The site on this DUF6455 domain-containing protein from Rhodobacterales posed a mixed chemical problem. Acidic, basic and hydrophobic side chains lay close together across its helices and loops, so an antibody Fv had to cover nonpolar surface while accommodating charges of both signs. All structures and outcomes described here were computed, not measured by experiment.

Target sequence: MGLMRKLSDSADLVNGMSQRLGIDQAARLARDPEGEARRLMQMVSRCAGCLAQGACGDLQARHDQLATCPVYCENKACFDGLTPRI

Starting Fv: VH: QVHLVQSGSELKKPGASVKVSCKASGYNLVIPSMKWVRQAPGQGLEWMGWIRTNTGKQAYAQGFTGRFVFSLDTSVDTAFLEISSLKTEDTGIYYCATTPSPKEEKSPDDDDDKEVWGRGTLVTVSS VL: QSVLTQPPSASGTPGQSVNISCSGSSSNFGSDYLYWYQQLPGTAPKLLIYRADRRESGVPDRFSGSKSDTSASLAISGLRSEDEADYYCATLDSSGTIRLFGGGTKLTVL

In silico complex, binder last:
Amino acid sequence: MGLMRKLSDSADLVNGMSQRLGIDQAARLARDPEGEARRLMQMVSRCAGCLAQGACGDLQARHDQLATCPVYCENKACFDGLTPRI
Amino acid sequence: QVHLVQSGSELKKPGASVKVSCKASGYNLVIPSMKWVRQAPGQGLEWMGWIRTNTGKQAYAQGFTGRFVFSLDTSVDTAFLEISSLKTEDTGIYYCATTPSPKEEKSPDDDDDKEVWGRGTLVTVSS
Amino acid sequence: QSVLTQPPSASGTPGQSVNISCSGSSSNFGSDYLYWYQQLPGTAPKLLIYRADRRESGVPDRFSGSKSDTSASLAISGLRSEDEADYYCATLDSSGTIRLFGGGTKLTVL
């Protein structure tokens, strides 16, 4: 069972989605390193339970920028709070 | 279906400036960013960078961090590329491109978010 | 500026299959973010393949992609004269937001 691979894959998807949504991860980390680290770990844990990681990966490959987080994402509420709405 | 309509050819002298436009039209899809690509005569493609529509954040590839400026007029769904202090080596075709973002309630794999390109704008810089 | 290497030309006859290669360092090929573009004469580029082997909508299944750790290939089966074009591979830069094109391959269909 590849738990470490699942967590690594999930971290990649969370970071990739943040980037595509225009979330300034570096600025957030600079302002609050511990808080942002906790948020990232929570998001990675939620993503690891997501049944649509394959679709997310394909979406991220097609889109280097996104306006909104897809409805199937376990982190949608969090991403929506961090992303300006269009 | 989104379409990108670019402004017409430009003939300029070295030292001048040019502003190329790229208007998005079609049904009400969200354009999250506009990308710009240069192709010099007989040469390959060069990705210049992008501008994000909701924040105005710009990113420029290596080699495009000086005389090239991306901007937006969201009131008319138009992106712009401005090149200042034109040089003869700026001669080429300039494309805009985007991949429309699906609306918040859309499924992944929606075909209406296909990557689209403008037809290109020829900029010729000659003495 | 290109971190991707393509042969400058390739050729085939109608009905044959051809492969167009794209090579890079293992650091640039460590992810699945590899793209193939077609540029027909006098037109804008068109995305064919993303994520190494996923076809964009509307692209015929005679176009396929594959990738290893240091190389990728675009395969075109059942060649047609309208496939005569320039083909570019592309990857993402270190930031993950800017695409970097290979030098391109001119395909001639004889």
């Amino acid at each position: 069972m590849g738990l470490m691979r699942k967590l690594s894959d999930s971290a990649d998807l969370v970071n990739g989605m943040s980037q595509r949504l225009g979330i300034d991860q570096a600025a957030r980390l600079a302002r609050d390193p511990e808080g942002e680290a906790r948020r990232l770990m929570q998001m990675v844990s939620r993503c690891a339970g997501c049944l649509a990681q394959g679709a997310c990966g394909d979406l991220q490959a097609r889109h280097d920028q996104l306006a909104t987080c897809p409805v199937y994402c376990e982190n949608k509420a969090c991403f929506d709070g961090l992303t300006p709405r269009i | 279906q989104v379409h990108l309509v670019q402004s017409g050819s430009e003939l300029k002298k070295p030292g001048a400036s040019v502003k190329v436009s790229c208007k998005a039209s079609g049904y009400n899809l969200v354009i999250p960013s506009m990308k710009w690509v240069r192709q010099a005569p007989g040469q390959g493609l060069e990705w210049m960078g992008w501008i994000r529509t909701n924040t105005g954040k710009q990113a420029y590839a290596q080699g495009f961090t000086g005389r090239f400026v991306f901007s937006l007029d969201t009131s008319v769904d138009t992106a712009f590329l401005e090149i200042s202090s034109l040089k003869t080596e700026d001669t080429g075709i300039y494309y805009c491109a985007t991949t429309p973002s699906p609306k918040e309630e859309k499924s992944p794999d929606d075909d209406d978010d296909k990557e689209v390109w403008g037809r290109g704008t020829l900029v010729t810089v000659s003495s | 500026q290109s971190v991707l290497t393509q042969p400058p030309s390739a050729s085939g006859t109608p009905g044959q299959s051809v492969n167009i290669s794209c090579s890079g360092s293992s650091s640039n090929f460590g992810s699945d973010y590899l793209y193939w573009y077609q540029q027909l004469p006098g037109t804008a580029p068109k995305l064919l393949i993303y994520r190494a082997d996923r076809r964009e909508s509307g692209v015929p299944d005679r176009f396929s992609g594959s990738k290893s750790d240091t190389s990728a290939s675009l395969a075109i089966s059942g060649l047609r004269s309208e496939d005569e074009a320039d083909y570019y591979c592309a990857t993402l830069d270190s930031s993950g937001t800017i695409r970097l094109f290979g030098g391109g391959t001119k395909l001639t269909v004889l």

Numbering is sequential along each chain rather than by an antibody convention. The starting design served as the current lead until a variant improved on it.

The light-chain swap G96N, in CDR-L3, made little difference to the calculation. Gly96 had formed a backbone hydrogen bond with target Gln19, and asparagine formed one with target Arg20 instead. The exchange of partners appeared roughly even, and the swap was not kept.

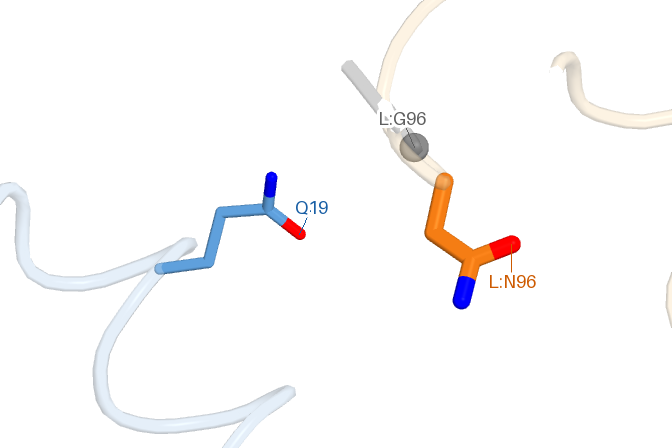
Light-chain G96N near target Gln19, with the old side chain in gray, the new one in orange and target residues in blue. Here and below, any dashes link polar atoms that lie close in one sampled model; the description keeps to bonds found in a majority of the models.

Heavy-chain V30L and K35N, combined with light-chain R54H, were disfavored by the calculation. Leu30 in CDR-H1 still rested against target Ala67. However, Asn35 lost the lysine's salt bridge to target Asp64, and His54 in CDR-L2 offered target Asp58 a hydrogen bond in place of a salt bridge. Weaker charge pairing was a plausible cause, though no single swap could be blamed.

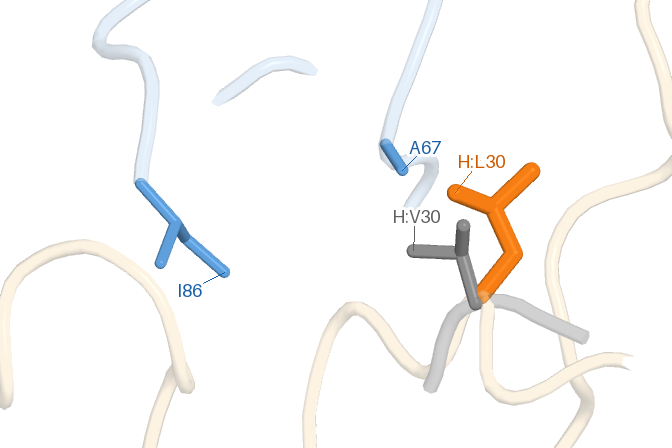
Heavy-chain V30L with target Ala67 and Ile86.

The calculation was indifferent to light-chain G96S. Serine gave up the backbone hydrogen bond to target Gln19 and only grazed that residue and Arg20. The bond therefore seemed dispensable, but with nothing gained, glycine stayed.

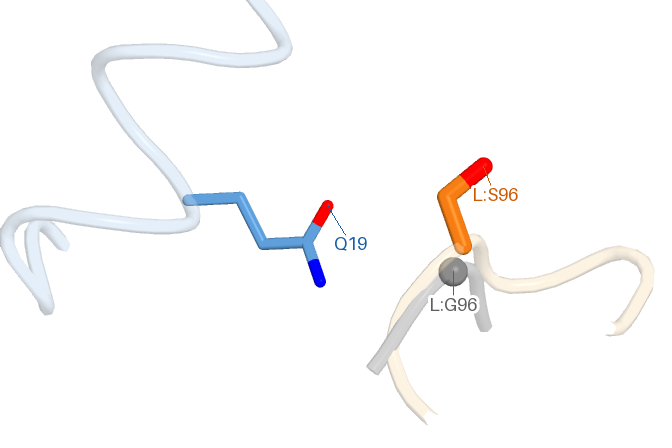
Light-chain G96S with target Gln19.

Heavy-chain P108F, in CDR-H3, was neither favored nor disfavored. Proline had lain against target Ala55 and Tyr72, whereas phenylalanine reached target Leu59, Leu66 and Pro70. The larger ring apparently traded one nonpolar contact surface for another, and it was not adopted.

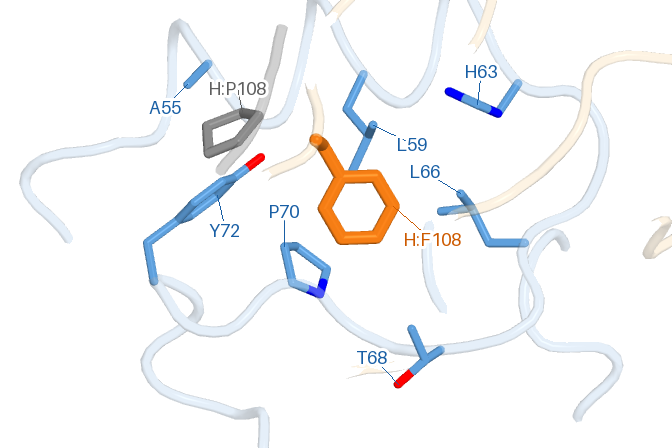
Heavy-chain P108F among target Ala55, Leu59, Leu66, Pro70 and Tyr72.

Light-chain Y50F, a framework swap, also left the assessment essentially unchanged. Tyrosine had contacted target Ala61 and Arg62, and phenylalanine kept Arg62 while shifting toward Asp58. The hydroxyl seemed to add little in this setting, and the current lead stood.

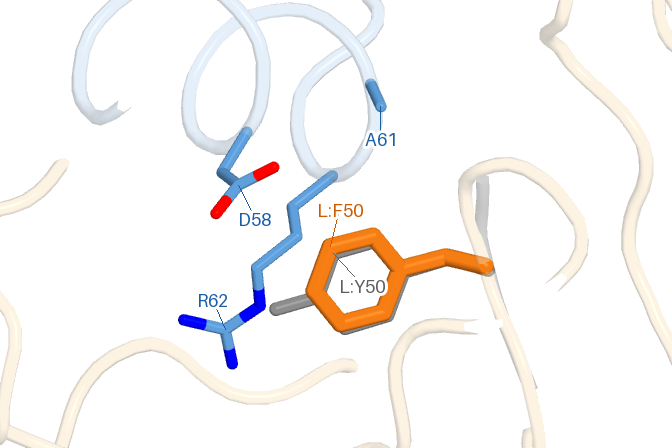
Light-chain Y50F with target Asp58, Ala61 and Arg62.

The calculation disfavored a variant joining heavy-chain E104F with light-chain Y33N and R54T. Phe104 in CDR-H3 met target Val71 but gave up the glutamate's contact with target Thr68 and its salt bridge to Lys76. Asn33 in CDR-L1 no longer covered target Ala61, and Thr54 lost hold of target Asp58. The new hydrophobic contact probably could not offset these combined losses.

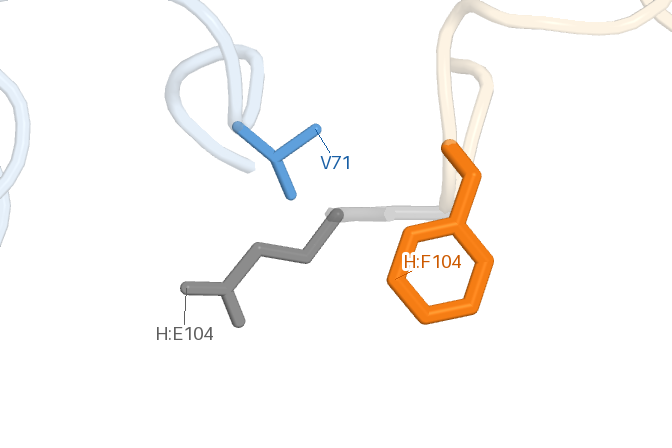
Heavy-chain E104F with target Val71, the old binder overlaid on the new pose.

Heavy-chain R52W and N54H together with light-chain R51K were likewise disfavored. In CDR-H2, Arg52 had hydrogen-bonded to target Gln65 and to the backbone of target Arg20, Leu21 and Leu66. Tryptophan occupied the same area without those bonds, and His54 lost the asparagine's contact with target Ile86. Lys51 in CDR-L2 preserved the salt bridge to target Asp58. Loss of heavy-chain Arg52, which could donate hydrogen bonds in several directions, was a likely but unisolated cause.

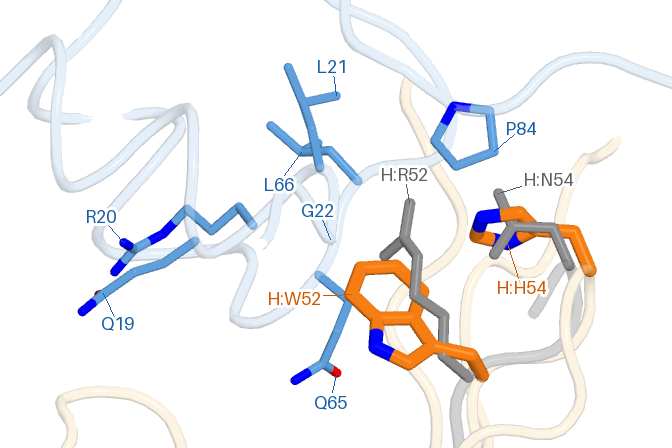
Heavy-chain R52W and N54H with target Arg20, Leu21, Gly22, Gln65 and Leu66.

Light-chain Y33F had no appreciable effect on the calculation and was not retained. Either ring covered target Ala61, suggesting that the hydroxyl was unnecessary. The salt bridge between heavy-chain Glu104 and target Lys76 also disappeared without evident cost.

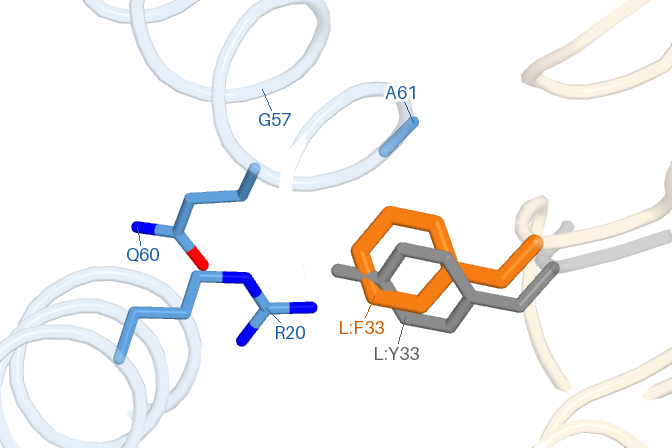
Light-chain Y33F with target Gly57, Gln60 and Ala61.

Heavy-chain V30I and D111Y, made with light-chain R54K, were favored by the calculation. Asp111 in CDR-H3 had made no lasting contact, but tyrosine settled against target Leu59, His63 and Pro70 and formed a backbone hydrogen bond with Arg62. Lys54 maintained the salt bridge to target Asp58, while Ile30 only brushed target Ala67. Nearby, heavy-chain Glu105 gained a hydrogen bond to the backbone of target Val71. Covering a largely nonpolar patch with an aromatic ring was the most plausible explanation, although the swaps were not separated. All three entered the current lead.

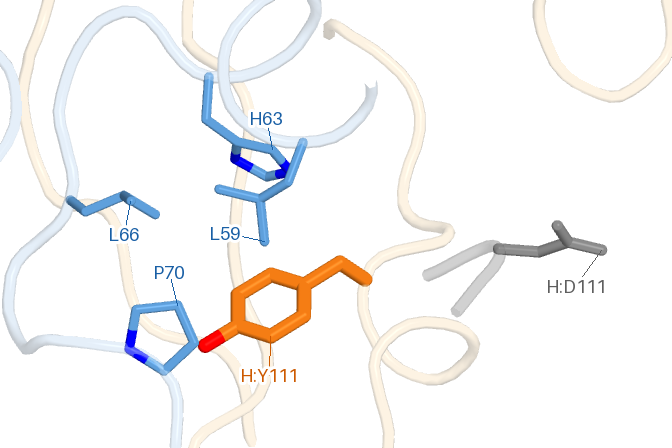
Heavy-chain D111Y with target Leu59, His63, Leu66 and Pro70, the old binder overlaid on the new pose.

On that background, light-chain K54H was disfavored. Histidine, shorter than lysine and mostly uncharged at neutral pH, lost the salt bridge and scarcely reached target Asp58. The neighboring salt bridge from light-chain Glu56 to target Arg62 also vanished. This single swap suggested that position 54 needed a long, positive side chain, consistent with the earlier histidine and threonine variants.

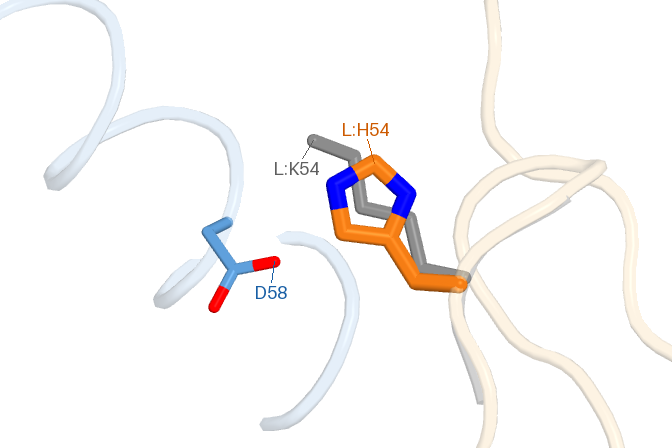
Light-chain K54H with target Asp58.

The calculation also disfavored light-chain S95E in CDR-L3. Serine and glutamate made the same backbone hydrogen bond with target Gln19, so the contacts did not explain the result.

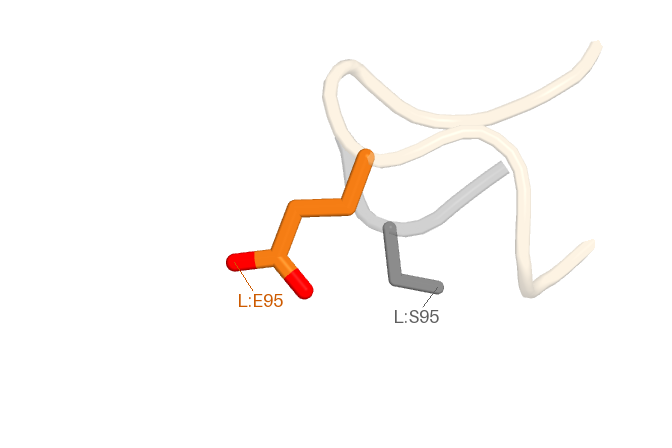
Light-chain S95E, with no target residue close enough to be drawn.

A variant carrying heavy-chain S33T, Y111S and D113V was strongly disfavored. Thr33 in CDR-H1 preserved contact with target Gln65, but Ser111 left target Leu59, His63 and Pro70 without the aromatic cover. Both Ser111 and Val113 lost their backbone hydrogen bonds with target Arg62, and the salt bridge from light-chain Glu56 to that arginine broke. The pattern pointed to a broad loosening around CDR-H3, without dividing the cost among the swaps.

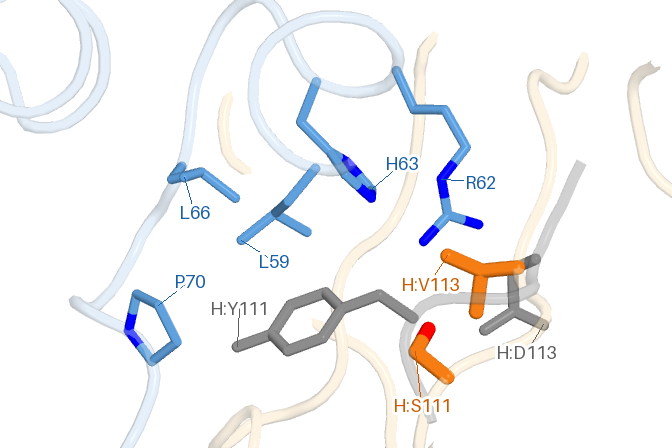
Heavy-chain Y111S and D113V with target Leu59, Arg62, His63, Leu66 and Pro70.

Heavy-chain P108I was neutral in the calculation. Isoleucine kept the proline's contacts with target Ala55 and Tyr72 and added Leu59. As with phenylalanine, a different hydrophobic side chain was tolerated without benefit, so proline remained.

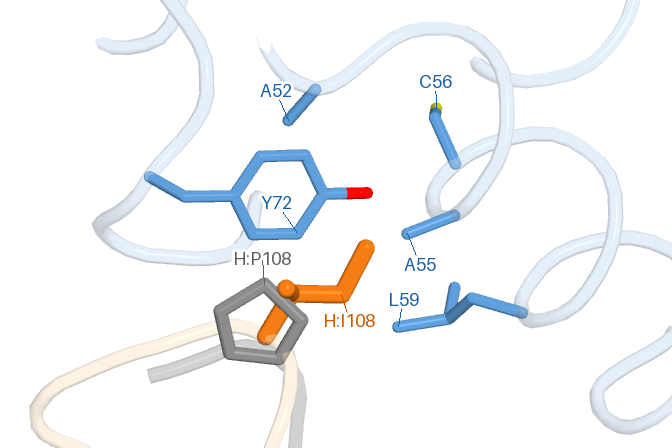
Heavy-chain P108I with target Ala55, Leu59 and Tyr72.

Heavy-chain K57R and Y111L plus light-chain Y35F were disfavored by the calculation. Arg57 in CDR-H2 made only glancing contact with target Gly22 and Asp24, where lysine had made none that lasted. Leu111 lay against target Arg62 rather than the patch that tyrosine had covered. Phe35 in CDR-L1 still touched target Ala61 but lacked the hydroxyl that had bonded to its backbone. The loss of either tyrosine could have contributed.

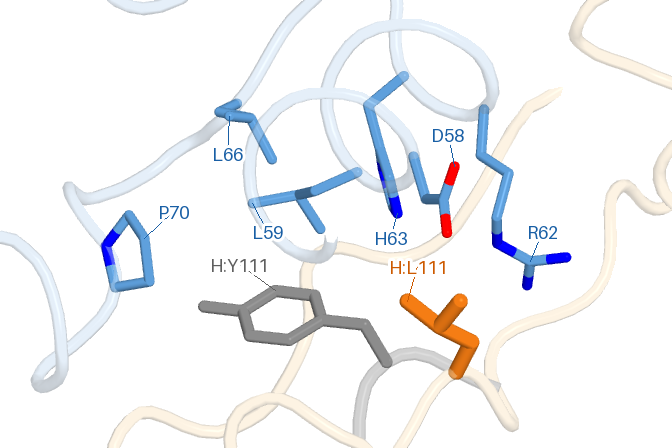
Heavy-chain Y111L with target Leu59, Arg62, His63 and Pro70.

The heavy-chain swap E105V left the calculation about where it had been. Glutamate had hydrogen-bonded to the backbone of target Val71, and valine did so through its own backbone while staying against target Pro70. The negative charge thus appeared unnecessary, though the swap was not carried forward.

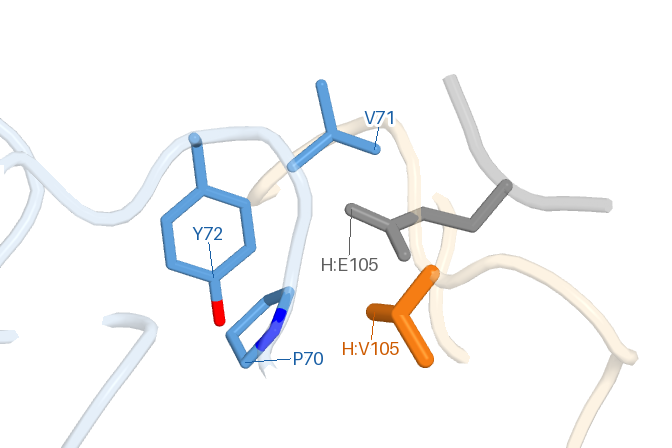
Heavy-chain E105V with target Pro70, Val71 and Tyr72.

The calculation showed no clear preference on heavy-chain P32T in CDR-H1, and proline was kept. Both side chains lay along target Gln65, Leu66 and Ala67. Target Asp64 lost its salt bridges to heavy-chain Lys35 and light-chain Arg99 but gained a hydrogen bond from heavy-chain Ser33, which may have compensated.

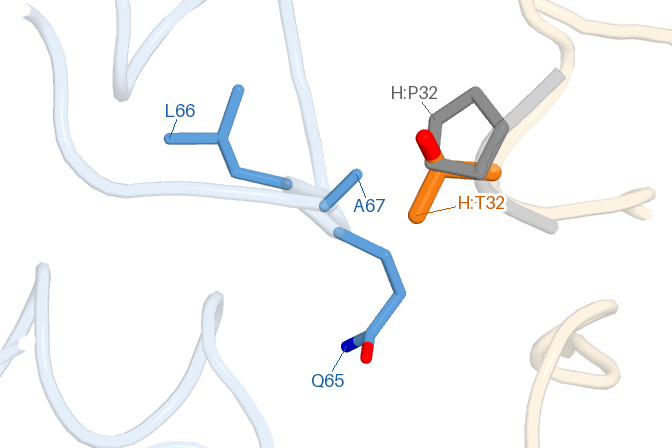
Heavy-chain P32T with target Gln65, Leu66 and Ala67.

Light-chain Y50D, L92Y and S95G together were strongly disfavored. Asp50 gave up the ring's contacts with target Asp58 and Arg62 and introduced a negative charge near that aspartate. Gly95 lost the backbone hydrogen bond to target Gln19, although light-chain Gly96 picked one up. Tyr92 in CDR-L3 gained a hydrogen bond to target Asp64. Since phenylalanine had been tolerated at position 50, removing the ring was a reasonable suspect, but its effect was not isolated.

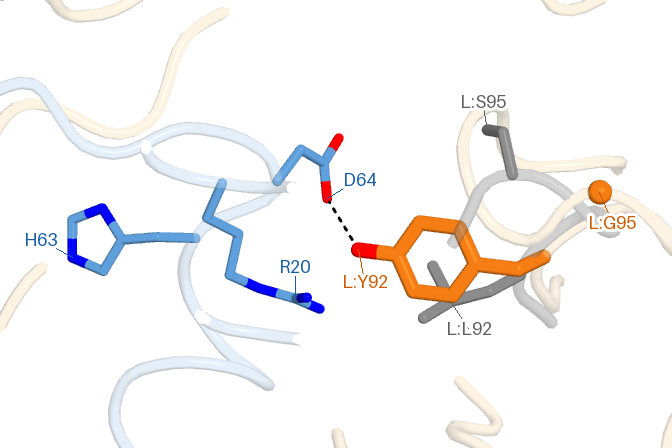
Light-chain L92Y and S95G with target Arg20, His63 and Asp64.

Light-chain L92H was favored by the calculation and became part of the current lead. Leucine had only skimmed target Arg20, whereas histidine hydrogen-bonded to target Asp64. Elsewhere, heavy-chain Ser33 took over a hydrogen bond to target Gln65 from heavy-chain Arg52. A polar partner for the carboxylate probably explained the gain. Tyrosine had also reached Asp64, but its bulk or its companion swaps may have outweighed any benefit.

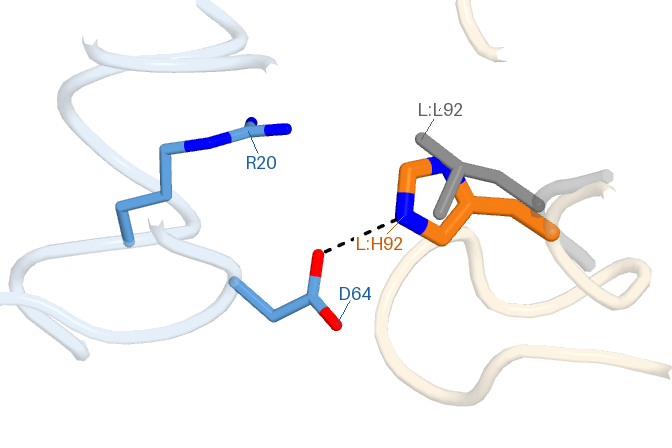
Light-chain L92H with target Arg20 and Asp64.

The best design overall carried heavy-chain V30I and D111Y with light-chain R54K and L92H. The calculation strongly favored it over the starting Fv, and its interface was predicted with confidence.

Final Fv: VH: QVHLVQSGSELKKPGASVKVSCKASGYNLIIPSMKWVRQAPGQGLEWMGWIRTNTGKQAYAQGFTGRFVFSLDTSVDTAFLEISSLKTEDTGIYYCATTPSPKEEKSPDDYDDKEVWGRGTLVTVSS VL: QSVLTQPPSASGTPGQSVNISCSGSSSNFGSDYLYWYQQLPGTAPKLLIYRADKRESGVPDRFSGSKSDTSASLAISGLRSEDEADYYCATHDSSGTIRLFGGGTKLTVL

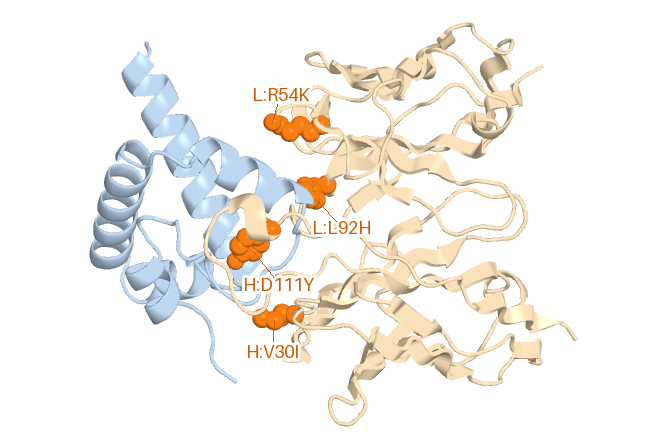
The final complex, with the target in pale blue, the binder in pale orange and side chains that differ from the start as orange spheres.

Taken together, the predictions favored a binder that paired the target's aspartates and covered the nonpolar surface beside them. Target Asp58 was best met by long, positive side chains at light-chain positions 51 and 54. Target Asp64 was served by the hydrogen-bonding light-chain His92, alongside heavy-chain Lys35 and light-chain Arg99. The patch around target Leu59, Pro70 and Tyr72 suited a large aromatic residue, tyrosine, at heavy-chain position 111. Heavy-chain Arg52 and light-chain Tyr35 supplied hydrogen bonds to the target backbone, and rings at light-chain positions 33 and 50 covered target Ala61 and Arg62. Support for positions 51, 52, 111 and the ring-bearing light-chain sites rested largely on contacts and combined variants. Heavy-chain positions 32, 105 and 108 and light-chain position 96 tolerated the alternatives tried without improving.

The predictions argued most directly against histidine at light-chain position 54 and glutamate at light-chain position 95. With less certainty, they discouraged serine or leucine at heavy-chain position 111, aspartate at light-chain position 50, and removal of the hydrogen-bond donors at heavy-chain position 52 and light-chain position 35.